Researcher: The target is a 2'-5' RNA ligase from Frankia: MKDSVRSIGVAIGIPEPFRTELRDWRRRLGDPNAALIVPHVTLLGPTEVASSELPLIEEHLAEVAAGHEAFVIHLRGSGTFRPLSPVVFVTLAMGTSCCELLEKAVRSGPLDRPTRFSYHPHVTVAHELDEAALDRAFDLLAEYRAQFEVTGFELYERGDDCAWRQLRHFPFAGGGGRTRWQDDELR

The starting binder is a nanobody: QVQLVESGGGLVQAGGSLRLSCAASGSTISDYYVGWYRQAPGKERELVAAISSGGSYTYYADSVKGRFTISRDNAKNTVYLQMNSLKPEDTAVYYCAAIRPDWNSEYWGQGTQVTVSS

In silico complex, binder last:
């Protein structure tokens, strides 16, 4: 058990109120994964690692986060990977270049893995639906808009129940939370 | 990380049937959208049939609707293509692929030859 294989992922979480909005869309559309993972922008998809590698991976991710600054994501409109993959997603109108740089940095060092696709940051909202339902999702999300600041990213682990749970948040340099002084002012 | 191995190809007379298997090893493909593609000499590779990870979405090219059936058995880490009423036009190398573009993940098998004689 000490060197068991674990399934991890790295993603930018979506803040409220957009997290609830996108999760509710995913549920309403009938996506069976709606309860298994929160809305997110993927930086590293499911990757198997040995338990003994996790401390080095966490150190790597902390270093990556420390080398980046907060940036803005603007979500606008819908896209699809069909027929290659039955996925409908919300697209990024702003923040794509920053996500690309971040994804490249995350996928270095202990997480360097071969890929065959160019990275396209997005937020999945419909999966495991038939063609008509995916068409509806595409049309319904065509006018979706959201704008938010990204202040870090998260490491996730897939449990035996197939649900993804956050292991750790990695704040960017200057993207951290409020200081104790700032909290006192915001009563 | 995932290896895909196709089997079940061969020579068959027109009107006959074949069942292709795509067995995965190394890691599970239960999260992946799996497709069967085919490529005939001098033609582009085309998607023939596909099935979502839970089986709720299936796709069939118009040329094979009603004749081919895709299925999956996630417990066996395997996807199948039942090909009935085969025609000489179905002659091609058939490839399986496990794809999640939203995760930047794509794995392909080596292909299996299907030859349908008239």

Where does it sit?

Modeller: Its CDR2 loop meets target E128 and E131, CDR1 reaches target E48, R158 and the P83 to P86 loop, and CDR3 lies against target P46, F81, L84 and F117. Numbering is sequential along each chain, not by an antibody scheme. All structures and effects here are computed predictions, plausible but untested by experiment.

Researcher: What does D102E do in CDR3?

Modeller: It is predicted to strengthen binding, and joins the parent sequence, the running best on which each variant is built. Glutamate keeps aspartate's contact with target F81 and adds a hydrogen bond to target S85, probably through its longer reach. Binder N104 also gains a hydrogen bond to the target's R116 backbone, while binder L47 leaves target P83.

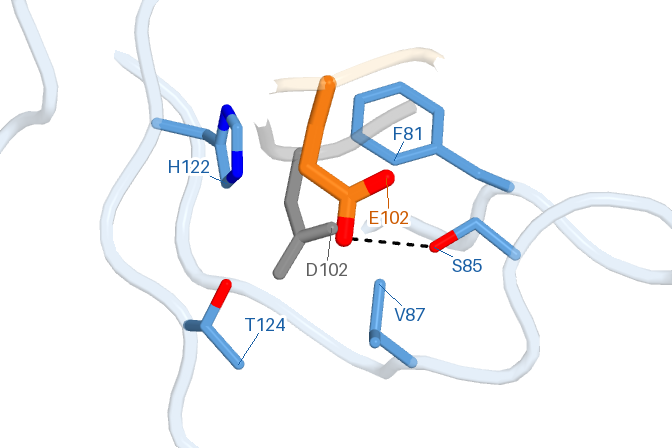
D102E near target F81 and S85, with the old side chain gray, the new one orange and target residues blue. Here and below, any dashes link polar atoms that lie close in one sampled model; some don't hold up in repeat predictions, and the text doesn't count them.

Researcher: And Y33M+E106R, in CDR1 and CDR3?

Modeller: That variant is expected to be a far weaker binder. In the parent sequence, Y33 rests against target S85 and P86, and E106 forms a salt bridge with target R116. An arginine there might repel R116, but the variant cannot be placed reliably, so neither substitution can be singled out.

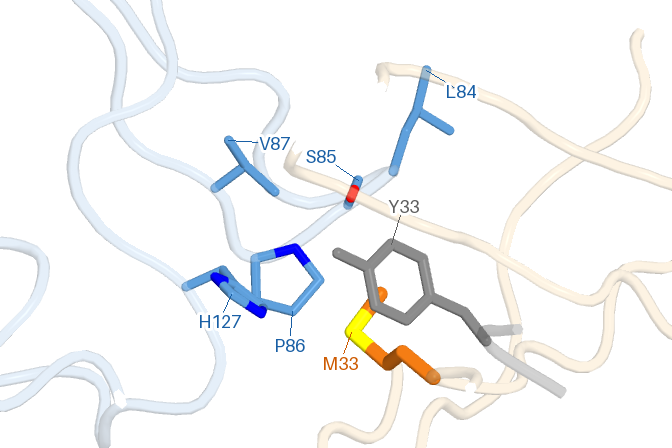
Y33M with target L84, S85 and P86.

Researcher: What about Y33D+G54R, in CDR1 and CDR2?

Modeller: Together they are predicted to strengthen binding, and both are kept. Binder D33 trades the tyrosine's ring contacts for hydrogen bonds to target S85 and H127. Binder R54 retains glycine's backbone hydrogen bond to target E128 and adds a salt bridge, perhaps offsetting the nearby negative charge of D33. The nanobody also shifts, bringing its L47 and A50 against target L84. The credit belongs to the pair.

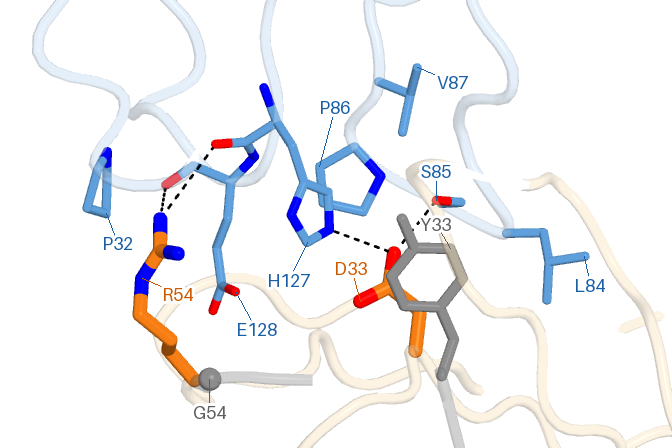
Y33D+G54R with target S85, H127 and E128.

Researcher: How does S105Q fare in CDR3?

Modeller: Predicted binding is about unchanged, so serine stays. It only grazes the target, whereas glutamine hydrogen-bonds to the target's G45 backbone and touches its F117. These extra contacts bring no evident benefit.

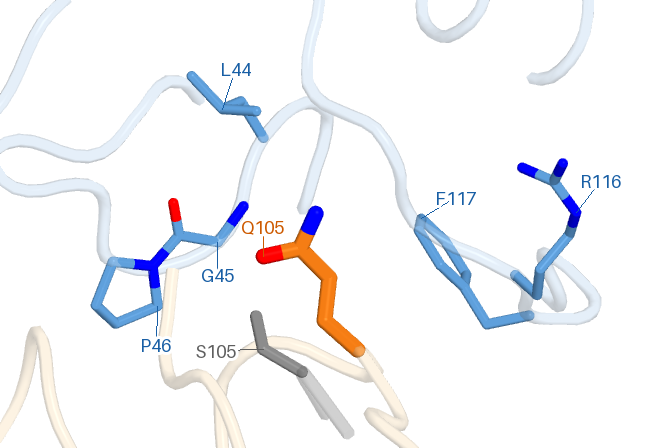
S105Q beside target G45, P46 and F117.

Researcher: What happens with Y57W in CDR2?

Modeller: It is expected to bind about as well as the parent sequence, which stands. Tryptophan keeps contact with target P83 and P86 and reaches R82, swapping a hydrogen bond to the P83 backbone for one to target E131. Binder R54 loses its bond to the target's H127 backbone, so gains and losses may cancel.

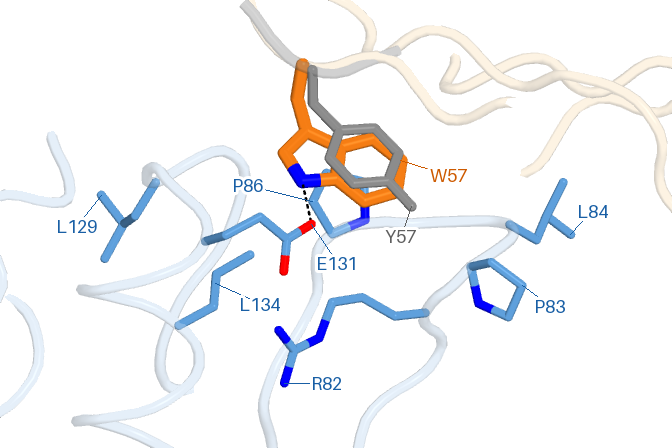
Y57W among target R82, P83, P86 and E131.

Researcher: And Y57W+R100W, which also changes CDR3?

Modeller: This variant is expected to be a stronger binder and becomes the parent sequence. Binder R100 touches target P46 but sits near the like charge of target R158. Tryptophan removes that likely repulsion and lies against target P46, R158 and W164, while binder W57 again bonds to target E131. Since Y57W alone changes little, R100W probably drives the gain, though it may need W57 alongside.

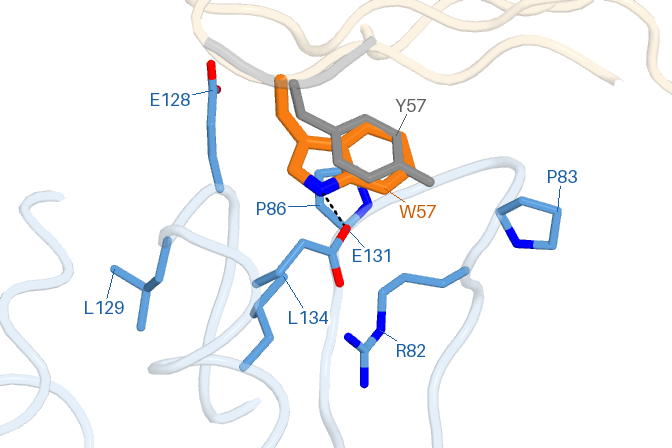
Y57W with target R82, P83, P86 and E131.

Researcher: What does S56K do in CDR2?

Modeller: It leaves predicted binding much the same and is not adopted. Lysine keeps the backbone hydrogen bond to target E128 but loses serine's side-chain bond, and forms no salt bridge. Opposite charges do not necessarily pair just because they are neighbours.

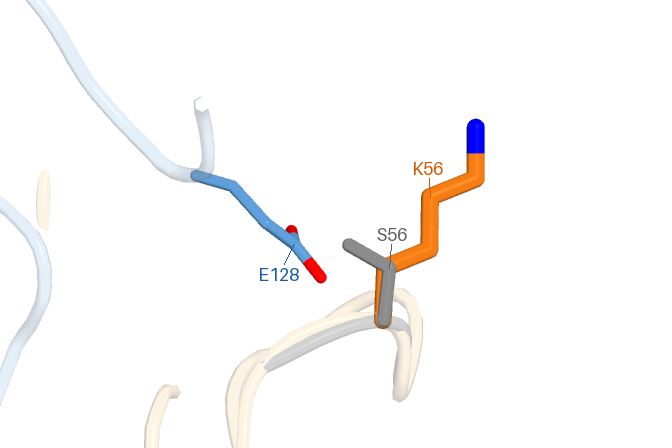
S56K next to target E128.

Researcher: How about Y59D+N104L, in CDR2 and CDR3?

Modeller: The pair is predicted to weaken binding and is dropped. Binder position 59 still touches target P83, and position 104 still meets target F81 and H122, although binder W57 loses its packing against target E131. Aspartate may suit a proline surface less than an aromatic ring does, but the contacts do not settle the cause.

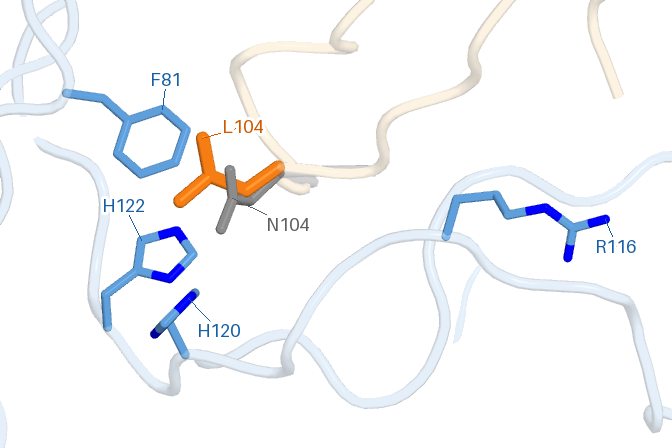
N104L beside target F81 and H122.

Researcher: What comes of S105D in CDR3?

Modeller: No real change in binding is expected, and serine stays. Aspartate turns a glancing contact into a hydrogen bond with the target's G45 backbone and salt bridges with its R107 and R116. The cost of stripping water from polar groups may cancel the benefit, as it may for glutamine here.

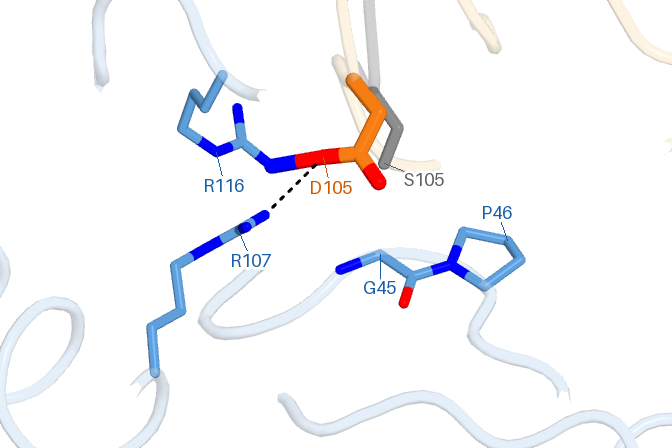
S105D with target G45, R107 and R116.

Researcher: And G26R in CDR1?

Modeller: Binding is predicted to stay level, so it is not carried forward. Glycine and arginine both merely brush target E48, which suggests a peripheral position.

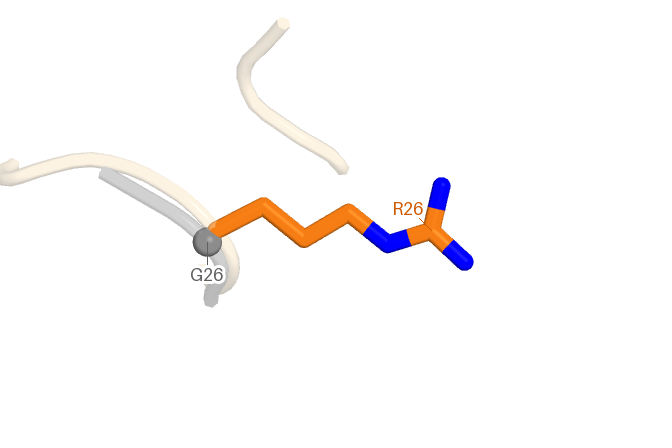
G26R, with no target residue near enough to draw.

Researcher: What about S53Y+E102S, in CDR2 and CDR3?

Modeller: These are predicted to weaken binding greatly. In the current parent sequence, E102 has different partners from before: a salt bridge with target R26, a hydrogen bond to target N33 and contact with target I37. Serine loses those interactions, though it still touches N33. At binder position 53, tyrosine lies against target P32, H127 and E128 but gives up serine's hydrogen bond to E128. Either loss could matter, and neither substitution is kept.

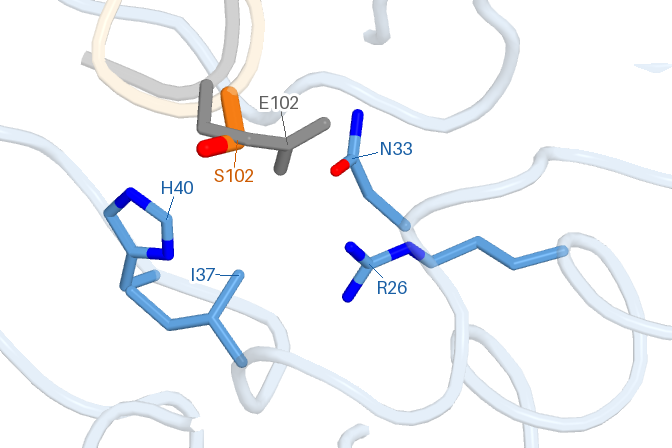
E102S among target R26, N33, I37 and H40.

Researcher: How does G35S+R54N do, in CDR1 and CDR2?

Modeller: A weaker binder is expected, so the parent sequence stands. Binder position 35 hardly reaches target L84 either way. Binder N54 hydrogen-bonds to target E128 but cannot replace the salt bridge, and binder G55 and S56 lose their bonds to that glutamate. This points toward R54N without isolating it.

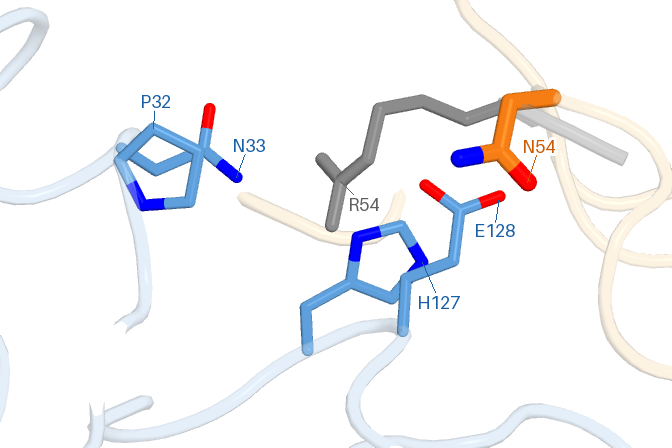
R54N with target P32, H127 and E128.

Researcher: What is the effect of D31G in CDR1?

Modeller: It is predicted to weaken binding, and aspartate stays. Glycine loses the salt bridge to target R158 and makes no lasting contact. Binder W100 also leaves target W164, and binder R54 leaves target P32, so D31 may help position the neighbouring loops.

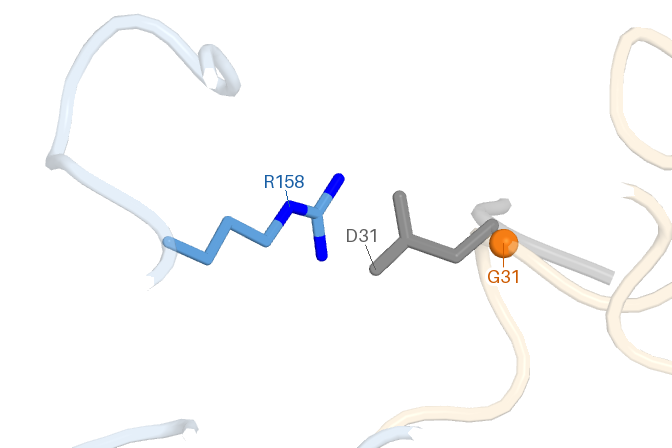
D31G beside target R158.

Researcher: And D33S+I99L, in CDR1 and CDR3?

Modeller: That is expected to be a much weaker binder and is set aside. Binder S33 touches target P86 but lacks aspartate's hydrogen bonds to target S85 and H127. Leucine meets target F117 where isoleucine meets target L84, and binder A50 also loses L84. Modest chemical changes thus disturb both polar and hydrophobic contacts, though their shares are unknown.

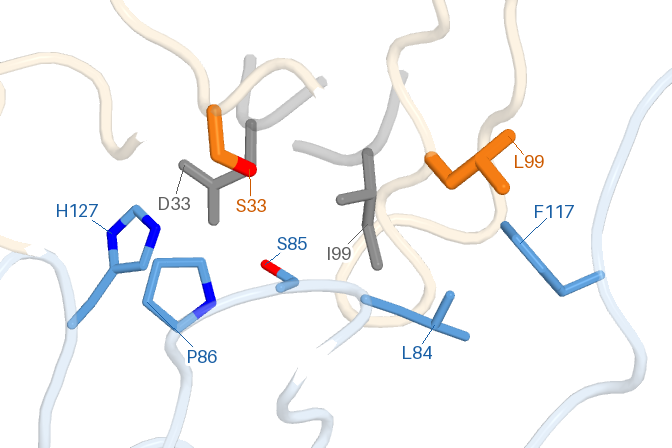
D33S+I99L with target L84, S85, P86, F117 and H127.

Researcher: What does S52Y+N104G do, in CDR2 and CDR3?

Modeller: Predicted binding is similar, and the parent sequence is retained. Tyrosine exchanges serine's hydrogen bond to target E128 for one to the target's P83 backbone, while glycine nearly abandons target F81 and H122. Binder D33 loses target H127, but binder Q1 gains contacts with target L44, P46 and T47, which may compensate.

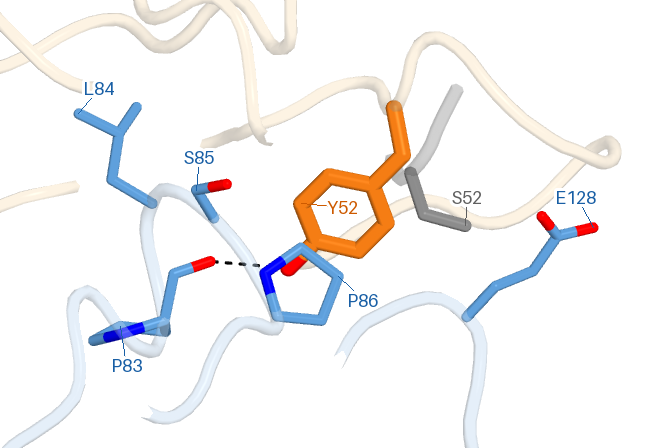
S52Y near target P83, P86 and E128.

Researcher: Which design comes out best overall?

Modeller: The one carrying Y33D+G54R+Y57W+R100W+D102E, which has a confidently modelled interface and is expected to be a far stronger binder than the start: QVQLVESGGGLVQAGGSLRLSCAASGSTISDYDVGWYRQAPGKERELVAAISSRGSWTYYADSVKGRFTISRDNAKNTVYLQMNSLKPEDTAVYYCAAIWPEWNSEYWGQGTQVTVSS

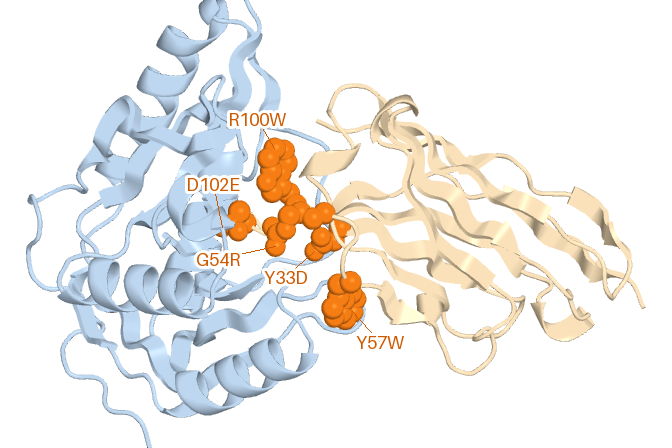
The whole final complex, with the target pale blue, the binder pale orange and the side chains that differ from the start as orange spheres.

Researcher: What does this target want from a binder?

Modeller: The predictions favor well-placed charges: acidic side chains at binder positions 31 and 102 for target R158 and R26, aspartate at 33 for target S85 and H127, and arginine at 54, surrounded by small hydrogen-bonding residues, for target E128. They also favor large aromatic side chains, with binder W100 and W103 against target P46 and W164, and binder W57 and Y59 against target P83, although tyrosine serves comparably at 57. Binder L47, A50 and I99 give target L84 a hydrophobic seat.

They argue against removing the acid at binder position 31 and, probably, against a positive charge near target R158. Paired substitutions suggest caution about disturbing the hydrogen bonds of binder D33, S53, R54 and E102, or the contacts around target L84. Extra charge at binder positions 26, 56 or 105 brings no predicted gain.